# Nanobody variants against a DCN1-like protein

The target was a DCN1-like protein, from a family that helps attach NEDD8 to cullins.

Target sequence: MEKLKALLPRLEQELKDTAKFKDFYQFTFTFAKNPGQKGLDLEMAVAYWKLVLSGRFKFLDLWNTFLLEHHKRSIPRDTWNLLLDFGNTIADDMSNYDEEGAWPVLIDDFVEYARPVVTGGKRRNF

Starting nanobody: EVQLVESGGGVVQPGGSLRLSCAASGFTSGPRPMYWYRQAAGIERELIASILSWGLAIYVDSVKGRFTISRDNSENTMYLQMNSLRAEDTGLYYCAAVVSQESDDESEGYWGQGTLVTVSS

The predicted pose of the binder on its target:
Amino acid sequence: MEKLKALLPRLEQELKDTAKFKDFYQFTFTFAKNPGQKGLDLEMAVAYWKLVLSGRFKFLDLWNTFLLEHHKRSIPRDTWNLLLDFGNTIADDMSNYDEEGAWPVLIDDFVEYARPVVTGGKRRNF
Amino acid sequence: EVQLVESGGGVVQPGGSLRLSCAASGFTSGPRPMYWYRQAAGIERELIASILSWGLAIYVDSVKGRFTISRDNSENTMYLQMNSLRAEDTGLYYCAAVVSQESDDESEGYWGQGTLVTVSS
Repeated sequence: MEKLKALLPRLEQELKDTAKFKDFYQFTFTFAKNPGQKGLDLEMAVAYWKLVLSGRFKFLDLWNTFLLEHHKRSIPRDTWNLLLDFGNTIADDMSNYDEEGAWPVLIDDFVEYARPVVTGGKRRNF
Repeated sequence: EVQLVESGGGVVQPGGSLRLSCAASGFTSGPRPMYWYRQAAGIERELIASILSWGLAIYVDSVKGRFTISRDNSENTMYLQMNSLRAEDTGLYYCAAVVSQESDDESEGYWGQGTLVTVSS
């Protein structure tokens, strides 16, 4: 954790490049995970998400709250990787989310949890 | 098929140097993140050095300043230059790579067989 935290200020300009950031983001999962484990422990995942996605994912706090409330323990690599894509594409009211798309189940569950919160039931355009 | 083969391990005195190599084959795309791990007896494997696709190198504190990771893309070979070796650096050294994020087996990157480094005084 502290090693990556120390690196981030020095990498600020490099990480403005979206391809470099995506590579760094995906590397962070490998850096944080214990070898031999299938996924990343939830507590570690939340801590590293706060570190690397701060200011880059508008639903970061809500996502972390959702995960902690539902006691999800381990985060698979594909969920980690696709969360960045989700954050880059999702509308503020989540109106463009495709429930029949190829998203991980946990992201589907998050959208169901979050959509009433972010829309207030009144912000969707019909 | 992807294969990783480590070499360059051996016995060295404290303060000495070794250069490890990881020959990679079977990758169908350009540079990707690659890693060096080590495993001392009775201890879990630990990540010690990483090189990202654009060449950024990241080290754990115990090797920073002593070890240098590098890559020769023309030969698909990654290196670990180890200087100022210490007894605690003794162990099996593995190179590793992760296949694309579309892999279903997230605990299963590609690993080499390991090369033994013994630092004895």

The site was mostly helical, with hydrophobic target residues L11, F24, F27 and F31 alongside polar K22, D23, Q26 and R77. Every effect on binding below is a computed judgment of a modelled structure, and neither structures nor outcomes were measured. Numbering is sequential along each chain and follows no antibody scheme.

## 1. S107R

S107R, in the binder's CDR3, was predicted to impair binding severely. Serine had rested against target K38, so arginine may have brought bulk and positive charge too near that lysine. The variant could not be placed reliably, and the start remained the running best.

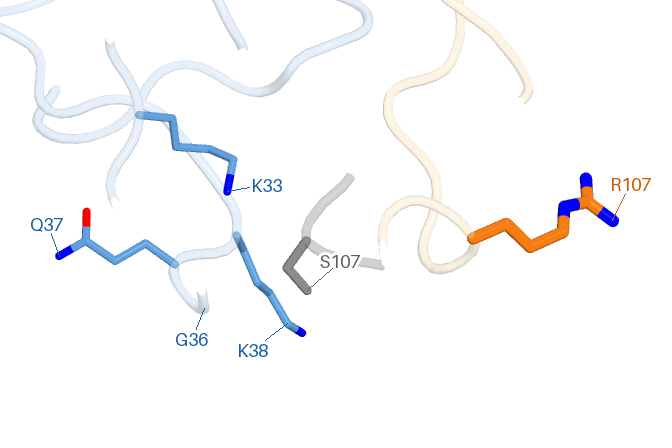
S107R overlaid on the earlier pose near target K33 and K38, with the old side chain gray, the new one orange and target residues blue. Each close-up shows one of several predicted models, with close polar atoms joined by dashes; some don't hold up in repeat predictions, and the text doesn't count them.

## 2. W54E+V98Y+S107L

With W54E+V98Y+S107L, the nanobody was far less likely to bind, by the model. Binder W54 had contacted target L15, K20, D23 and F24, while V98 and S107 met target R77 and K38. No dependable pose emerged. Trading an aromatic ring for an acid beside target D23 was a plausible cost, though not an isolated one.

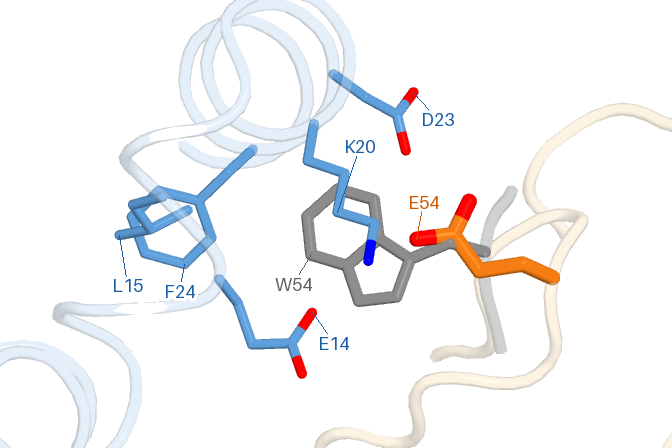
W54E overlaid on the earlier pose, among target L15, K20, D23 and F24.

## 3. W54H+L56I+E106Y

Predicted affinity was much lower for W54H+L56I+E106Y. The changes shrank the binder's ring at 54, reshaped L56 against target L11 and replaced E106 against target P76. Poorer hydrophobic coverage may have contributed, but the new placement was too uncertain to tell.

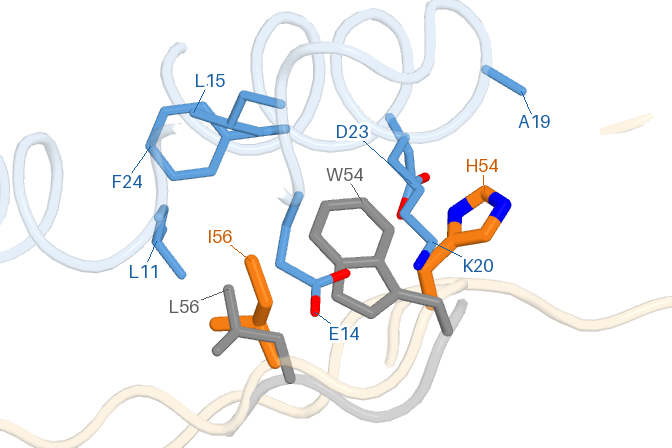
W54H and L56I overlaid on the earlier pose, near target L11, K20 and F24.

## 4. I58V+Q101W+E102Y

I58V+Q101W+E102Y was predicted to improve binding and became the running best. Binder Q101 had only grazed target Q26, whereas tryptophan lay against target K22, Q26, N81, L84 and D85, with hydrogen bonds to N81 and D85. Binder Y102 gained target L82, and V58 kept target F27 while exchanging L7 for F31. Elsewhere, binder E108 formed salt bridges with target K33 and R77. The broad indole ring made the most visible difference, but no change was tested alone.

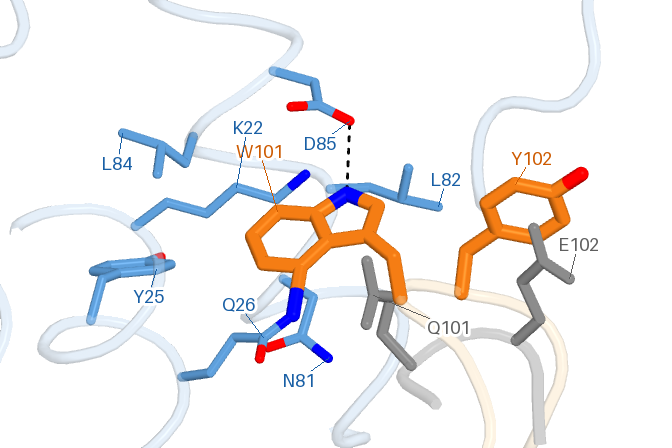
Q101W and E102Y with target K22, Q26, N81, L82 and D85.

## 5. Y35V+W54H+V58Y

Y35V+W54H+V58Y was predicted to be strongly deleterious. Binder Y35 had hydrogen-bonded to target T30, and W54 to the backbone of target K20. Both side chains became smaller, while the binder's valine against target F27 and F31 became much larger. Lost contact or crowding could have been responsible, as no reliable pose distinguished them.

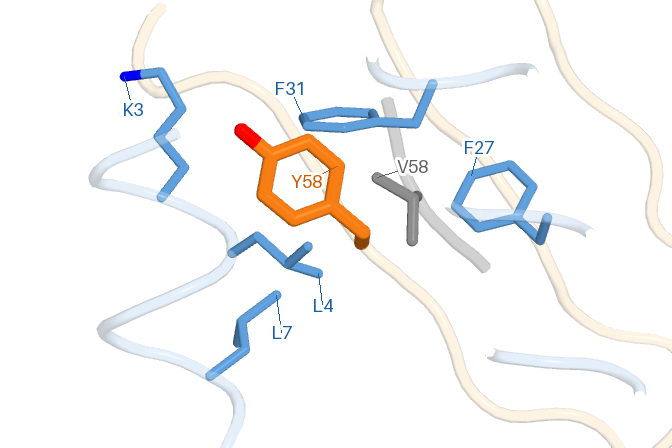
V58Y near target L7, F27 and F31.

## 6. E108D

Predicted affinity was higher with E108D, which was carried forward. The shorter CDR3 acid gave up salt bridges to target K33 and R77 and only brushed target G36, Q37, K38 and R77. Binder Y37 gained contact with target P35, but the contacts did not readily explain the improvement.

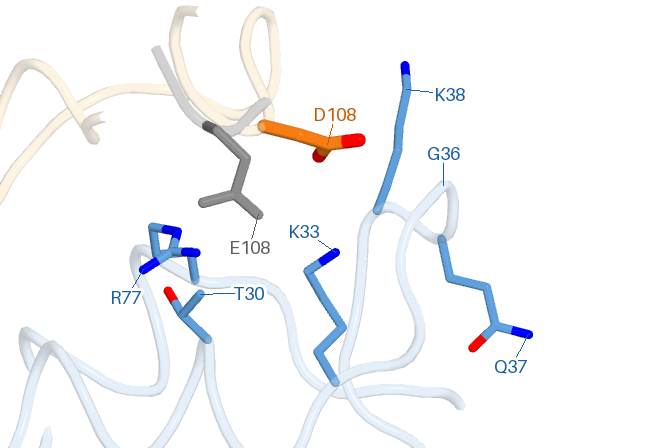
E108D with target K33, K38 and R77.

## 7. L52N

L52N made binding far less likely, by the model. This CDR2 leucine had sat against target D23, F24 and F27. Asparagine is similar in size but polar, probably a poor match for two phenyl rings, and the model found no convincing placement for the variant.

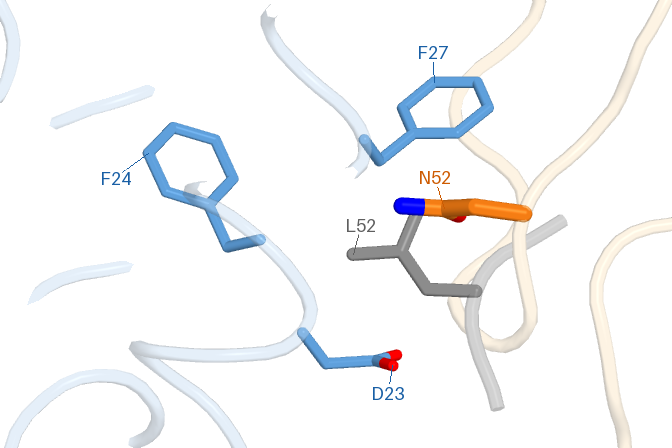
L52N beside target D23, F24 and F27.

## 8. S53K

A large drop in predicted affinity followed S53K. The binder's serine had hydrogen-bonded to target D23 through both backbone and side chain. Lysine kept the backbone bond but formed no salt bridge, and binder P33 lost target D23, Q26 and F27. The position apparently suited a small hydroxyl better than a long, oppositely charged chain.

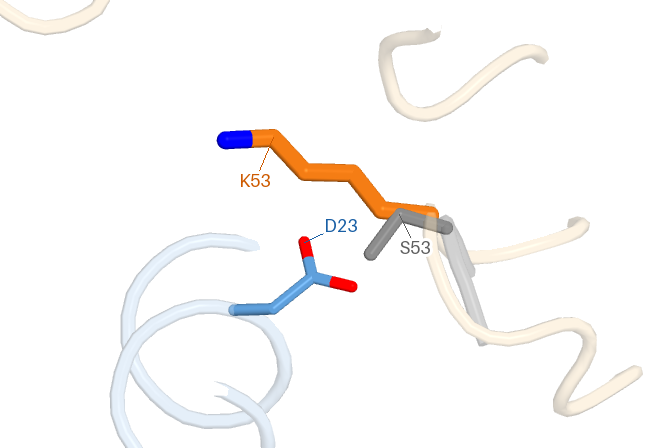
S53K beside target D23.

## 9. P33Y

P33Y, in CDR1, was predicted to impair binding greatly. Proline had touched target D23, Q26 and F27. Tyrosine kept two of these and hydrogen-bonded to the D23 backbone, while binder R32 gained a salt bridge to that aspartate. However, binder S53 lost both bonds to target D23, and binder W54 its bond to target K20, suggesting that the large ring displaced CDR2.

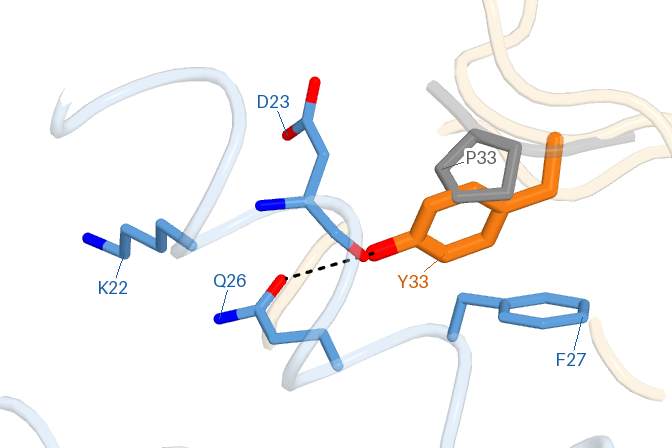
P33Y with target D23, Q26 and F27.

## 10. Y35F+W101F+S103K

The model rated Y35F+W101F+S103K less likely to bind. Binder F35 still met target F27 and T30 but lacked the hydroxyl that had bonded to T30. Binder F101 retained none of tryptophan's steady contacts, and K103 made none where serine had skimmed target D78. The losses at 35 and 101 were both plausible causes.

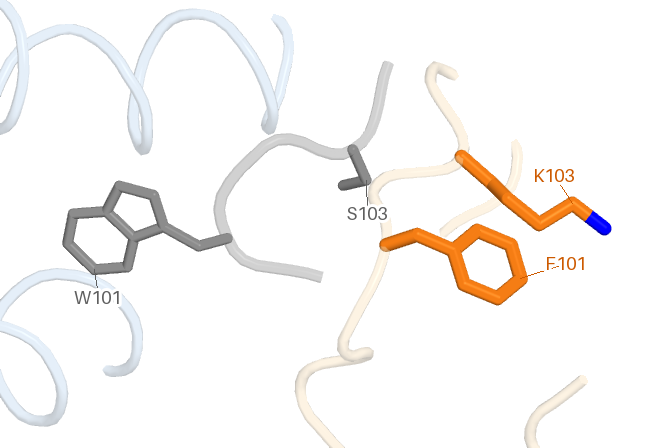
W101F and S103K, with the old binder overlaid on the new pose and no target residue near enough to draw.

## 11. L52Y

L52Y was predicted to be highly deleterious. No trustworthy pose showed where the tyrosine went, but it may have been too large for leucine's place against target D23, F24 and F27. Together with L52N, this suggested that both size and hydrophobicity mattered here.

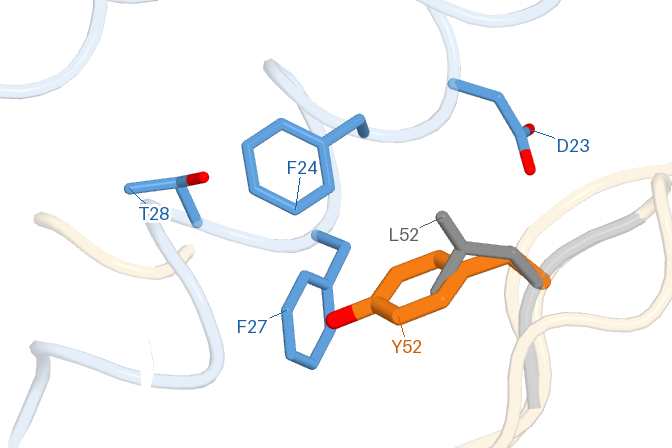
L52Y overlaid on the earlier pose, near target D23, F24 and F27.

## 12. Y102H

Predicted affinity was lower with Y102H. The binder's tyrosine had leaned on target L82, whereas histidine made only glancing contact with target L82 and D85. Binder Y37 also lost target P35, so the cost may have reflected a shift beyond the changed residue.

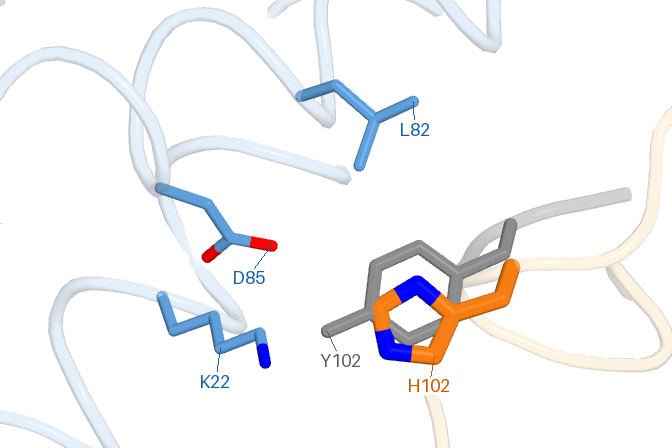
Y102H with target K22, L82 and D85.

## 13. S100T

S100T left the nanobody much less likely to bind, by the model. The CDR3 serine had no consistent target contact. Threonine reached target Q26, but binder P33 lost target Q26 and F27, and binder Y37 lost target P35. One added methyl group seemingly altered how the binder sat.

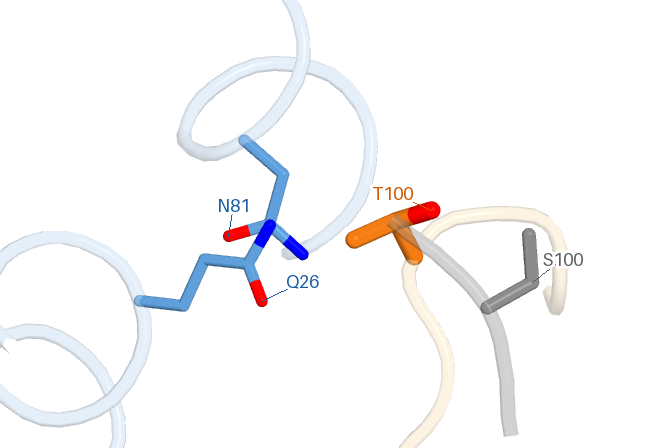
S100T near target Q26 and N81, with the old binder overlaid on the new pose.

## 14. P33N

P33N was predicted to be beneficial and joined the running best. Asparagine gave up proline's contacts with target Q26 and F27 but hydrogen-bonded to the backbone of target D23. Binder R32 gained a salt bridge to D23, and framework E44 met target P35 and G36. These gains apparently outweighed the loss of three binder interactions: Y35's hydrogen bond to target T30, Y37's contact with target P35 and S53's backbone bond to target D23.

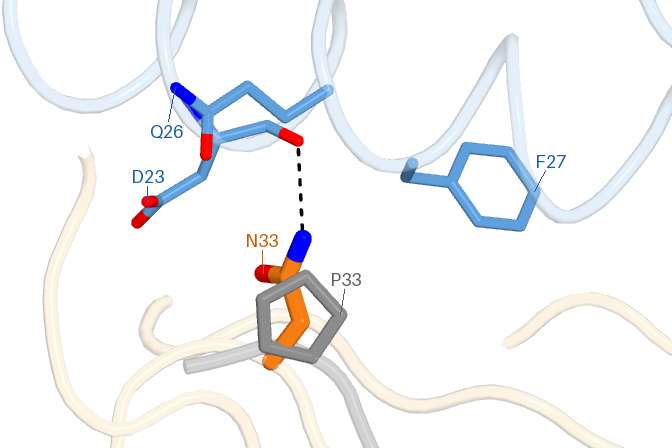
P33N with target D23, Q26 and F27.

## 15. N33Q+Y35W+V58I

N33Q+Y35W+V58I was predicted to impair binding sharply. Binder Q33 kept the backbone bond to target D23 and added another hydrogen bond, Q33 and W35 both reached target F27, and I58 added target L7. Meanwhile, framework E44 lost target P35 and G36, and framework L47 lost target T30. Three larger side chains may together have pushed the framework away.

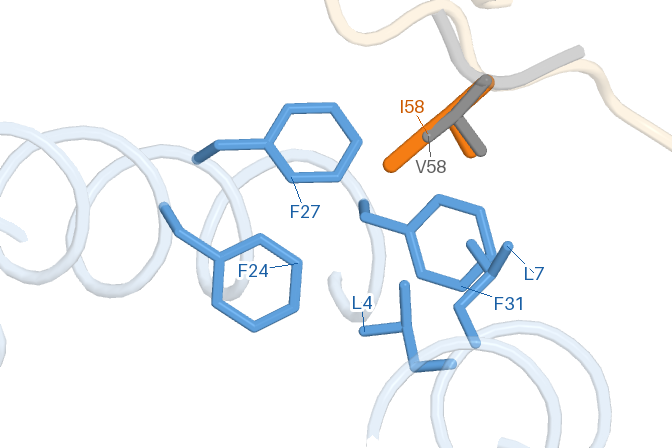
V58I among target L7, F27 and F31.

## 16. P31D

P31D lowered predicted affinity. Neither residue held a lasting target contact, yet binder R32 lost its salt bridge to target D23, and binder W54 and W101 lost target L15 and A19, respectively. Proline may have helped shape CDR1, or the new acid may have diverted the neighboring arginine.

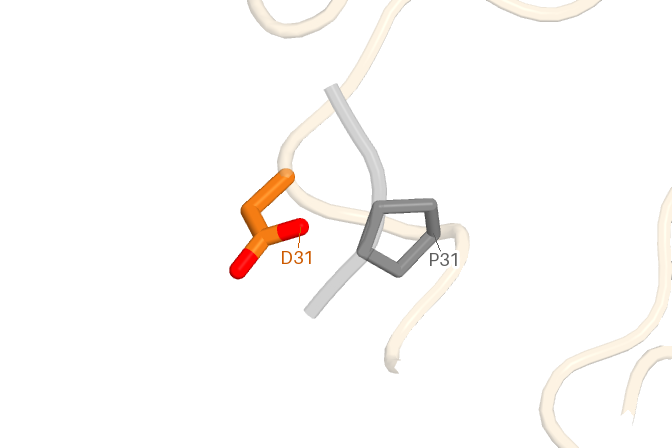
P31D, with no target residue near enough to draw.

## 17. Y102D

Y102D was predicted to be roughly neutral, and the running best kept tyrosine. Binder Y102 had by now been hydrogen-bonding to target K22, while aspartate made no steady contact. That bond therefore seemed dispensable. Histidine had been tried in an earlier design with different contacts, which limited comparison.

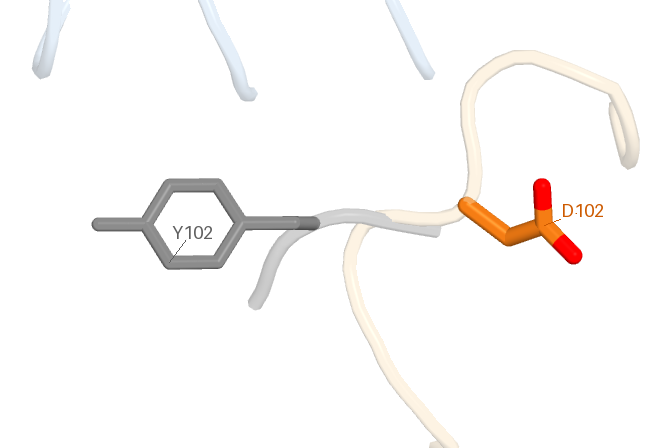
Y102D, with the old binder overlaid on the new pose and no target residue near enough to draw.

## 18. N33V

With N33V, predicted affinity was far lower. Valine could not replace the amide's hydrogen bond to the backbone of target D23 and made no stable contact. Binder E44 also lost target P35 and G36, and binder L52 lost target F24. Because proline had been tolerated without that bond, valine's branched shape may have mattered too.

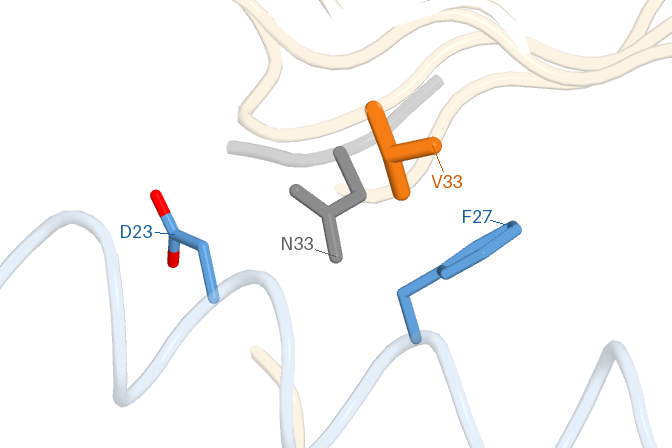
N33V near target D23 and F27.

## The best design and what the target favors

Variant 14 was the best overall. It carried P33N+I58V+Q101W+E102Y+E108D and was far more likely to bind than the start, by the model, with a confidently predicted interface.

Final nanobody: EVQLVESGGGVVQPGGSLRLSCAASGFTSGPRNMYWYRQAAGIERELIASILSWGLAVYVDSVKGRFTISRDNSENTMYLQMNSLRAEDTGLYYCAAVVSWYSDDESDGYWGQGTLVTVSS

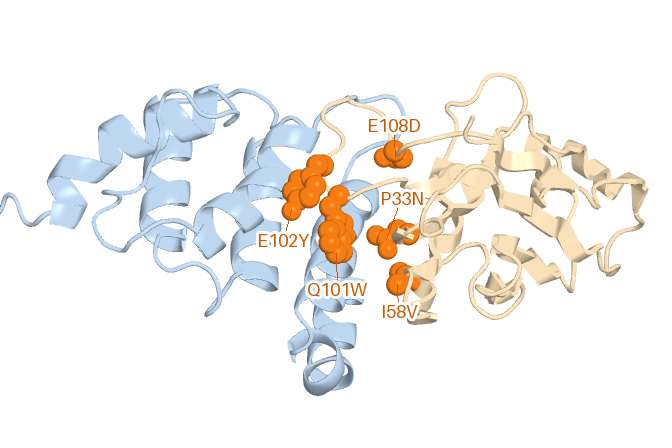
The final complex, with the target pale blue, the binder pale orange and side chains that differ from the start as orange spheres.

The predictions favored hydrophobic CDR2 side chains over target L11, F24, F27 and F31. The evidence was clearest for leucine at binder position 52. Binder W54, L56 and V58 completed this surface, although they were only changed in combinations. Around target D23, the predictions favored compact hydrogen-bond donors at binder positions 33 and 53, asparagine and serine, accompanied by a salt bridge from binder R32.

In CDR3, the favored designs had tryptophan at 101, finally lying against target A19, K22 and Q26, and the shorter acid at 108, near target R77. Position 102 accepted tyrosine or aspartate in the final design.

The predictions argued against asparagine or tyrosine at binder position 52, tyrosine or valine at 33, and long positive side chains at 53 or 107. They also favored keeping binder P31 and S100, although neither steadily touched the target. Added local contact was a poor guide, since several larger side chains gained it while the interface lost contacts elsewhere and predicted affinity fell.